The target is a GyrI-like small molecule binding domain-containing protein from Treponema, and the sequence here may be just one domain of it. The site is a patch of beta strands and adjoining loops, and the binder is a nanobody of 122 residues.

Target sequence: MAGYDCTDKQKAETFGLSVMHIPEAEYAVVQLKGPVPDCIHQGWKYVMDTFFPEQGYRHAGTPDFEVYKEGDMYDKNYNMELWVPIIKE

Starting nanobody: EVQLQASGGGLVQAGGSLRLSCAASGSFLGIIYMAWYRQSPGKERELVAKSDGGRITYADSVKGRFTISNDAAKNTVDLQMNSLKPEDTAVYYCNALGRIRLAGRDVRASVWGQGTQVTVSS

Folding the sequences together gives this model.
């Protein structure tokens, strides 16, 4: 019962007994180095101007997230993440 | 999974009122604060009102005219805007900071809603 391990979408399943999983959004996770908000703006610029065109992705239309860690977010060495949902063009 | 949906914008005469609503959905584990921001053409996005654990902050330009309120039963935060001025014309954005489950991790994250246009005619 609790031993269901077929949560990975890459695994093959049959139609008759398949567990249908809503695909998890695929995310580009961008490592940002402060300060806020400049690092977030620079992250978006990289995603929109470089990553998307070069790798053939677009924003998936679901929410993106600014993920904060502890520390002084105005420090130039502050670390955080930008999570952008992506889908192949 | 976690979303903020803003609504309630529109066109209104100067002196009129509008009520914006922001509904939080999905798997918030705990909300730290909710806020309304706005952005006028050619200007930077600015804080309008914030509700942080019951402590409420307003921009000076809206004090006495705007009221932020929460409805825990509906998971909404509303912005009642009275005595509207043409200067209040902007796209209004809802924002929440909270703990969420993201890709199997519990993280502290900021989430933005889509904007809703408010236009105040003179």
């Amino acid at each position: 019962m609790a031993g269901y391990d077929c949560t990975d979408k890459q695994k093959a399943e049959t139609f008759g007994l398949s567990v249908m999983h809503i695909p998890e959004a695929e995310y580009a996770v961008v490592q940002l180095k402060g300060p806020v908000p400049d690092c977030i703006h620079q992250g978006w610029k990289y995603v929109m101007d470089t990553f998307f065109p070069e790798q053939g992705y677009r924003h998936a239309g679901t929410p993106d997230f600014e993920v904060y860690k502890e520390g002084d977010m105005y420090d130039k060495n502050y670390n955080m993440e930008l999570w952008v949902p992506i889908i192949k063009e | 999974e976690v979303q903020l949906q803003a609504s309630g914008g529109g066109l209104v005469q100067a002196g009129g009122s509008l009520r914006l609503s922001c509904a939080a959905s999905g798997s918030f584990l705990g909300i730290i604060y909710m806020a309304w921001y706005r952005q006028s053409p050619g200007k930077e996005r600015e804080l309008v009102a914030k509700s942080d654990g019951g402590r409420i902050t307003y921009a000076d330009s809206v004090k006495g005219r705007f009221t932020i309120s929460n409805d825990a039963a509906k998971n909404t935060v509303d912005l009642q805007m009275n005595s509207l001025k043409p200067e209040d014309t902007a796209v209004y954005y809802c924002n929440a900071l909270g703990r969420i489950r993201l890709a199997g991790r519990d993280v502290r994250a900021s989430v933005w809603g889509q904007g809703t246009q408010v236009t105040v005619s003179s």

All structures and outcomes here are computed, with each replacement judged from a predicted complex and nothing measured. Residues are numbered sequentially along each chain, not by an antibody scheme.

The starting nanobody works mainly through its CDR3 loop. Its I100, L102, A109 and V111 gather around target F65, L102 and A103 meet target W83, and V107 and A109 touch target V67. The backbones of binder R108 and S110 hydrogen bond to those of target Y68 and E66, while binder R105 forms a salt bridge with target E81. Each trial alters the baseline, meaning the best design so far.

What happens with L102->R + A109->L + S110->D, all in CDR3? The variant scores far below the baseline and has no reliable predicted pose. The replacements put a charge where leucine meets target F65 and W83, add bulk beside target V67, and bring an acid next to target E66. Any of these could hurt, and this trial cannot separate them.

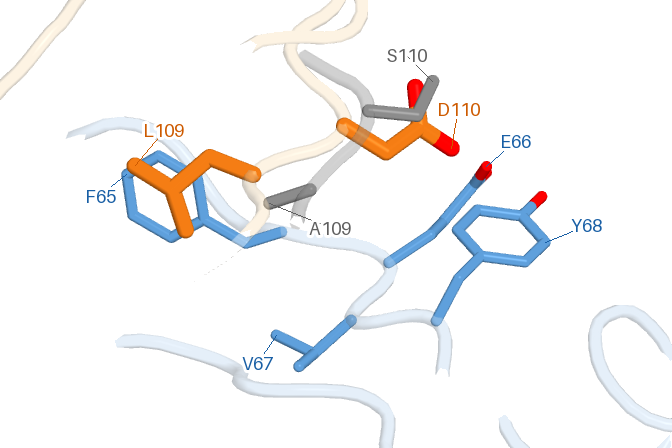
S110->D and A109->L are overlaid on the baseline pose near target F65, E66, V67 and Y68, with old side chains gray, new ones orange and target residues blue. These views use one predicted model apiece and draw its polar contacts as dashes; some don't hold up in repeat predictions, and the text doesn't count them.

How does L102->R fare alone? It too scores far below the baseline, and the nanobody cannot be placed with confidence. Leucine lies against the aromatic rings of target F65 and W83, a nonpolar surface that probably offers little compensation for taking a charged arginine out of water.

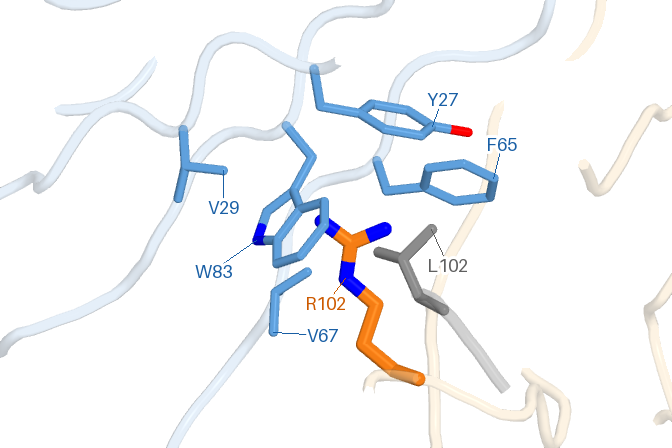
L102->R is overlaid on the baseline pose among target Y27, V29, F65, V67 and W83.

What about arginine farther along CDR3, with V107->R? This scores about level with the baseline and is not kept. The arginine retains valine's contact with target V67 and also reaches target W83, but binder R105 loses its salt bridge and binder S110 its close fit against target E66. The gain and the losses may cancel.

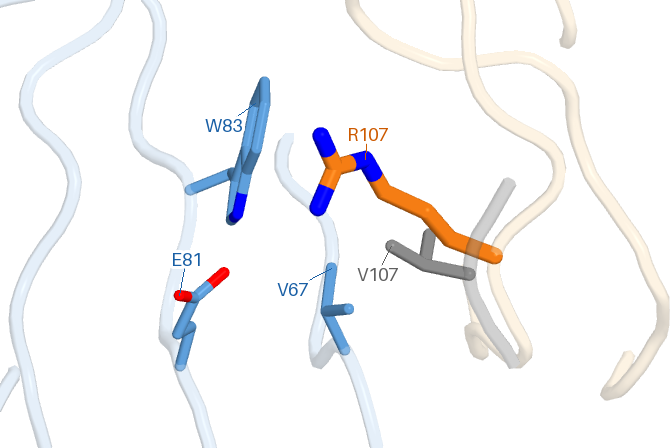
V107->R is shown with target V67, E81 and W83.

What does the neighboring replacement R108->I do? It scores above the baseline and is carried forward. Either residue makes the same backbone hydrogen bond with target Y68, so the differences lie elsewhere. In the binder's framework, W112 gains a backbone hydrogen bond with target D64 and settles against target E66, Q114 reaches target G61, and Q3 leaves target P63. Isoleucine favors an extended backbone, which may help this version of the loop line up with the target strand.

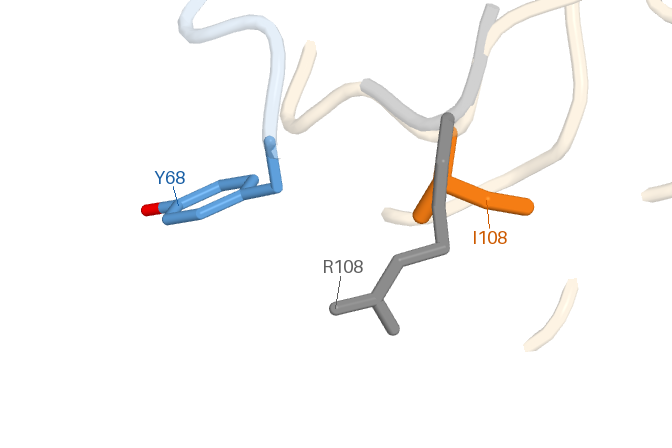
R108->I is shown beside target Y68.

And if S110->A removes a hydroxyl from CDR3? The result scores below the baseline, so the replacement is not kept. Both residues lie against target E66 and hydrogen bond to its backbone through their own. The contacts do not explain the drop.

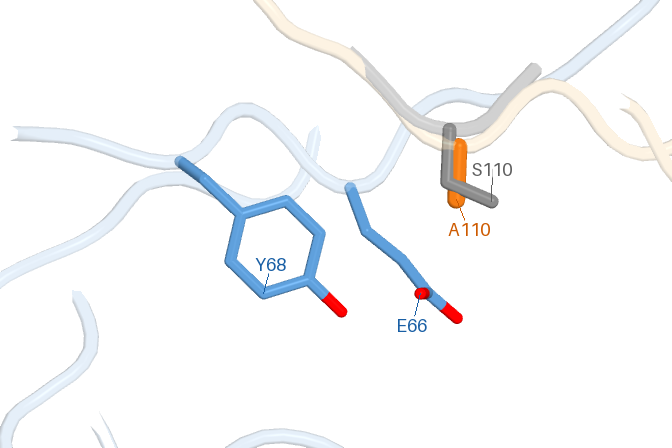
S110->A is shown with target E66 and Y68.

How does the loop respond to I100->V + L102->G + R105->P? The design scores far below the baseline, with no dependable pose. Valine shortens a side chain touching target F65, glycine removes the one spanning target F65 and W83, and proline cannot form the salt bridge to target E81. Glycine and proline may also reshape the loop, so no single cause can be picked out.

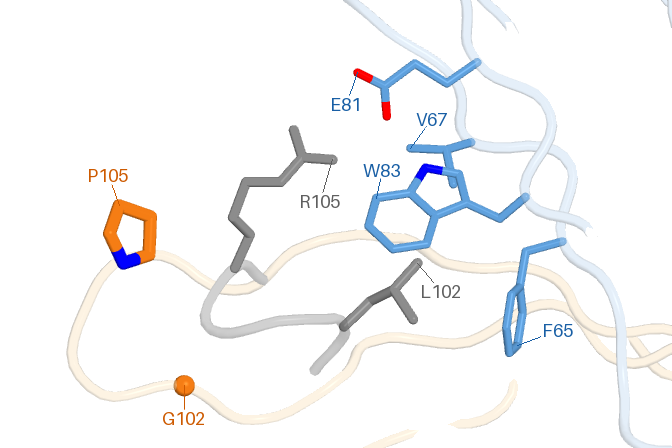
L102->G and R105->P are overlaid on the baseline pose near target F65, V67, E81 and W83.

What comes of A109->D, in the CDR3 stretch that runs along the target strand? It scores far below the baseline. Alanine rests its methyl group on target V67, whereas the aspartate variant yields no convincing complex. A carboxylate is probably too polar, and perhaps too large, for that space.

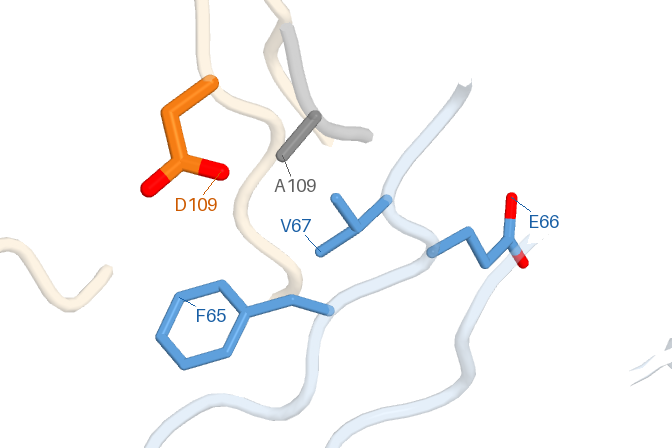
A109->D is overlaid on the baseline pose beside target F65, E66 and V67.

Over in CDR1, what is the effect of I32->Y? The variant scores about the same as the baseline, which stays in place. Neither isoleucine nor tyrosine keeps a consistent contact with the target, which likely explains why the larger ring matters so little.

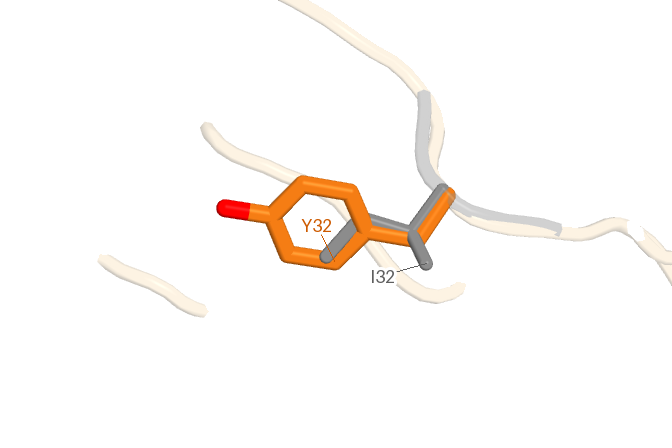
I32->Y is shown, with no target residue near enough to draw.

Where does tyrosine lead in CDR3, as V111->Y? This one scores far below the baseline, and its placement is uncertain. Valine sits against target F65, right after the binder residue that pairs with the backbone of target E66. Aromatic rings can stack well, but here a tyrosine may lack the room.

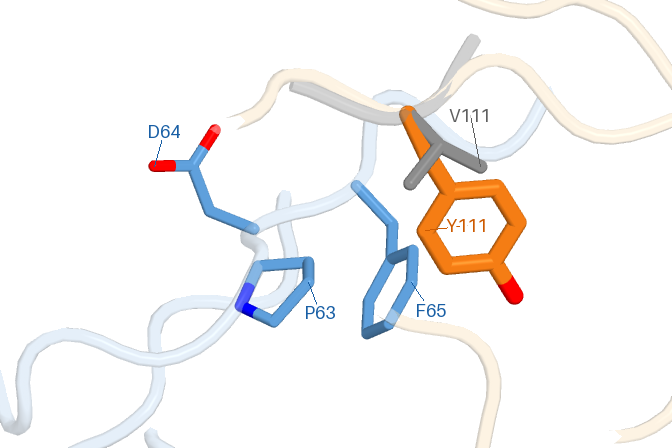
V111->Y is overlaid on the baseline pose near target P63, D64 and F65.

What follows from combining L97->F + G98->A + S110->A in CDR3? The combination scores above the baseline and takes its place. Binder F97 now lies against target Y68, where leucine has no lasting contact. Binder position 98 makes no regular contact either way, and A110 keeps serine's interactions with target E66.

The new aromatic contact is a plausible benefit, as is a stiffer loop once glycine is gone. Since S110->A alone scores below its baseline, the gain presumably involves one or both of its companions, but neither is tested separately.

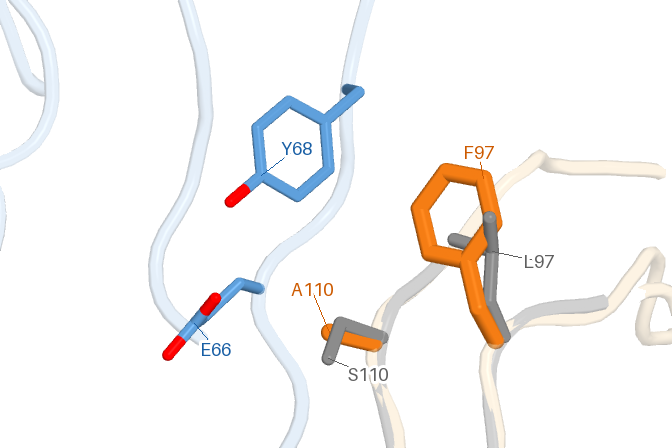
S110->A and L97->F are shown with target E66 and Y68.

On this baseline, how does L102->S turn out? It scores far below, and no trustworthy pose emerges. Serine is short and polar, and probably cannot cover target F65 and W83 as leucine does. Together with the arginine result, this suggests that the position needs nonpolar bulk, and that merely avoiding a charge is not enough.

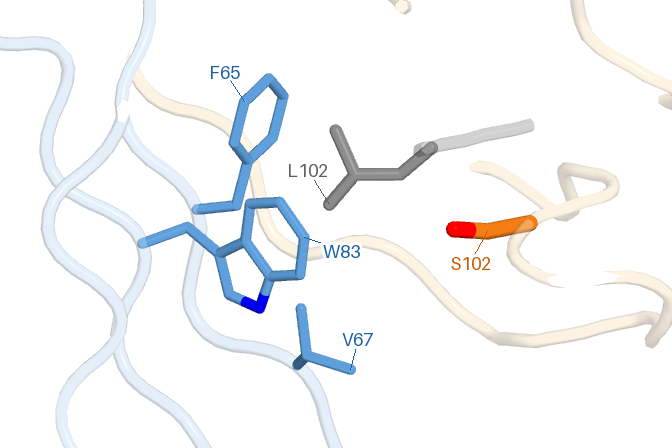
L102->S is overlaid on the baseline pose by target F65, V67 and W83.

What does serine do at the end of CDR3, with V111->S? The variant scores far below the baseline. Valine touches target F65, while the serine version cannot be reliably positioned at all. With a larger and a smaller side chain both faring poorly, this spot seems to call for something compact and nonpolar.

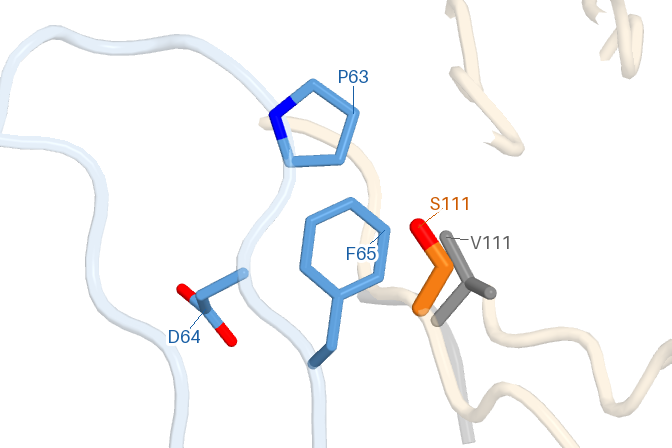
V111->S is overlaid on the baseline pose near target P63, D64 and F65.

What is the result of F97->Y + L102->R + R105->K? The trio scores far below the baseline, leaving the pose unresolved. Tyrosine keeps a ring that could meet target Y68, and lysine keeps a charge that could pair with target E81. L102->R, already damaging alone, could account for the whole drop, so little is learned about the two conservative replacements.

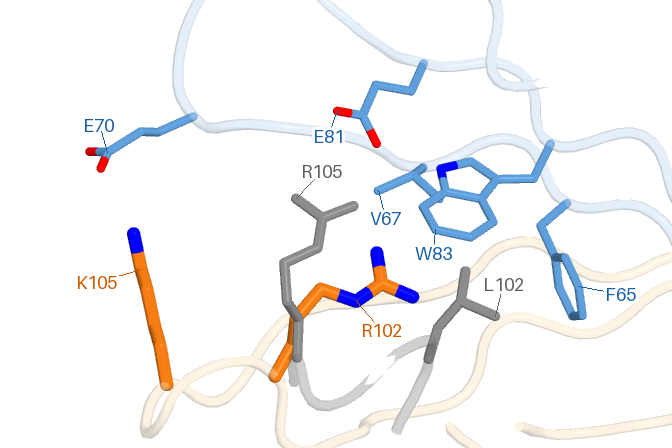
L102->R and R105->K are overlaid on the baseline pose among target F65, V67, E70, E81 and W83.

How does L102->R + I108->L + A110->D compare? It also scores far below the baseline, without a settled pose. The leucine facing target F65 and W83 is again gone. Binder positions 108 and 110 could in principle keep their backbone hydrogen bonds, though aspartate may be repelled by target E66. Their own effects are hidden by the arginine's.

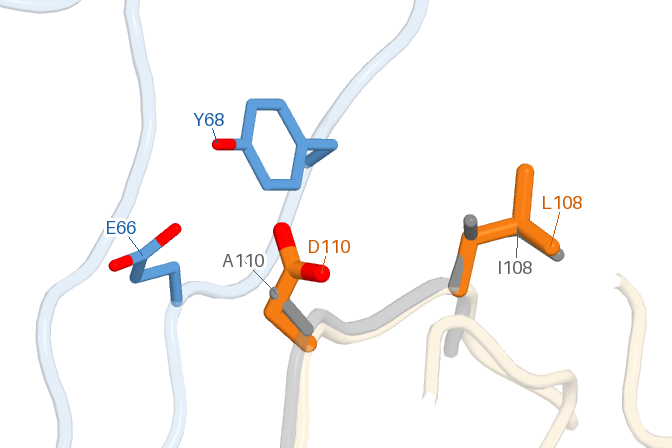
I108->L and A110->D are overlaid on the baseline pose near target E66 and Y68.

What happens when CDR3 takes a tryptophan through I100->W? The design scores far below the baseline. Isoleucine is one of several binder side chains gathered on target F65, and with tryptophan there is no credible predicted complex. Both residues are largely nonpolar, so size or shape is the likelier problem, with the broad double ring perhaps crowding its neighbors.

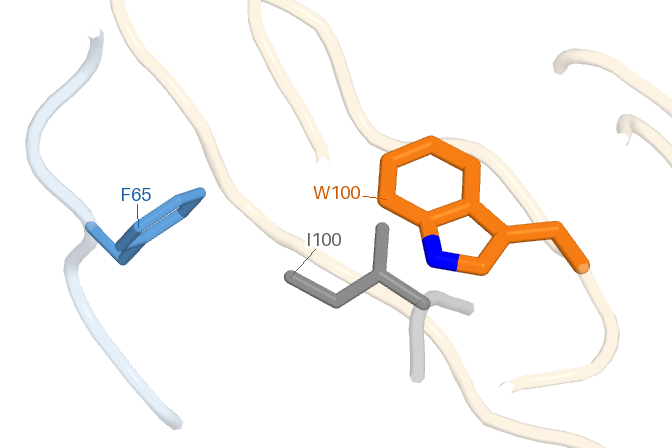
I100->W is overlaid on the baseline pose beside target F65.

How about G30->R + I108->R + A110->S, which alters CDR1 and restores two starting residues in CDR3? It scores about even with the baseline and is not adopted. Binder position 30 has no persistent target contact before or after. Positions 108 and 110 keep their backbone hydrogen bonds with target Y68 and E66, and serine lies against E66 as alanine does.

Pairing through the backbone may explain why both sets of side chains are tolerated. The earlier advantage of isoleucine could depend on the rest of the loop, or its loss could be offset by the return of serine. This trial cannot tell which.

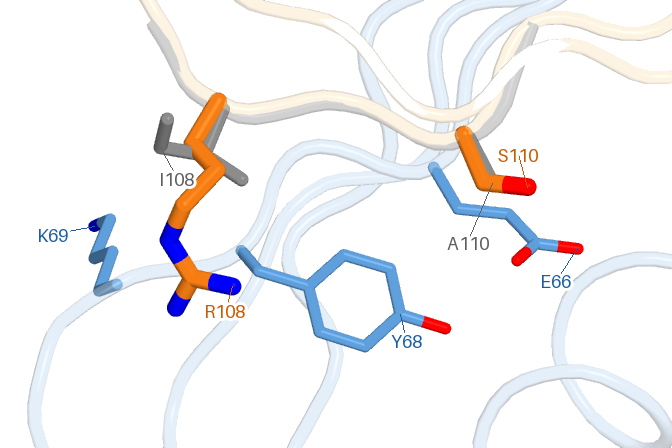
A110->S and I108->R are shown with target E66, Y68 and K69.

How does V111->Y fare now that the baseline carries F97, A98 and A110? Once more it scores far below the baseline. Valine's contact with target F65 gives way to an uncertain pose, as before. The same result in two backgrounds supports the idea that tyrosine fits this position poorly.

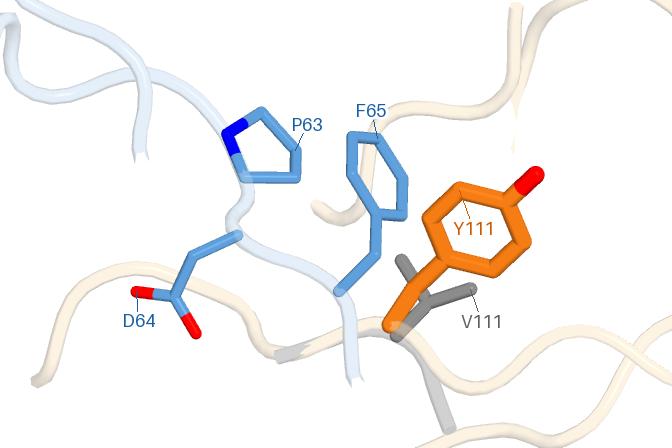
V111->Y is overlaid on the current baseline pose beside target P63, D64 and F65.

What does an aromatic ring do nearby in CDR3, with A109->F? The variant scores far below the baseline. Alanine touches target V67, but phenylalanine meets target V29 and Q31, with the nanobody in a different pose. The ring probably cannot fit where the methyl group sits, so its new contacts are best read as a sign of displacement. Along with the aspartate result, this points to a need for a small side chain here.

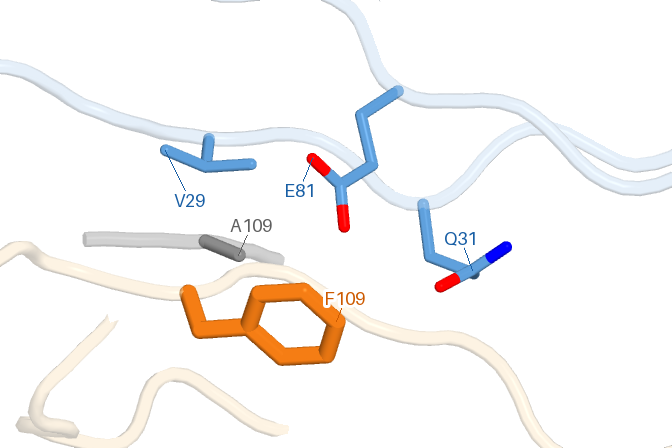
A109->F is shown near target V29, Q31 and E81, with the baseline nanobody overlaid on the new pose.

The best design overall carries L97->F + G98->A + R108->I + S110->A. It scores far above the starting nanobody, and its interface is predicted with confidence.

Final nanobody: EVQLQASGGGLVQAGGSLRLSCAASGSFLGIIYMAWYRQSPGKERELVAKSDGGRITYADSVKGRFTISNDAAKNTVDLQMNSLKPEDTAVYYCNAFARIRLAGRDVIAAVWGQGTQVTVSS

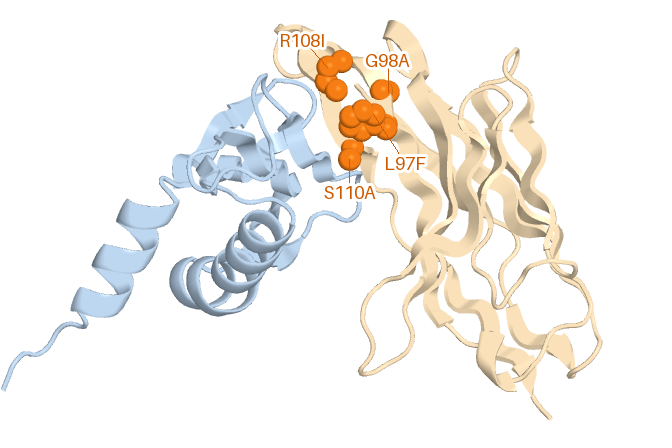
The whole final complex is shown with the target pale blue, the binder pale orange, and the side chains that differ from the start as orange spheres.

Against this target, the predictions favor a CDR3 that pairs with a target strand while covering the nonpolar patch of target F65, V67 and W83. Binder positions 108 and 110, followed by framework W112, make backbone hydrogen bonds with target Y68, E66 and D64, respectively. The first two allow some choice of side chain, with isoleucine or arginine at 108 and alanine or serine at 110, depending on the surrounding sequence.

The binder side chains on the nonpolar patch appear much less flexible. The predictions favor a medium aliphatic isoleucine at 100, leucine at 102 spanning target F65 and W83, a small alanine at 109 against target V67, and a compact valine at 111. Around them, the best design places binder F97 on target Y68, pairs binder R105 with target E81, and brings binder Q114 to target H59, G61 and T62, although no trial isolates the value of these contacts. What the predictions advise against is a charged or small polar residue at 102, a charged or bulky one at 109, a large aromatic ring at 100 or 111, and a small polar one at 111.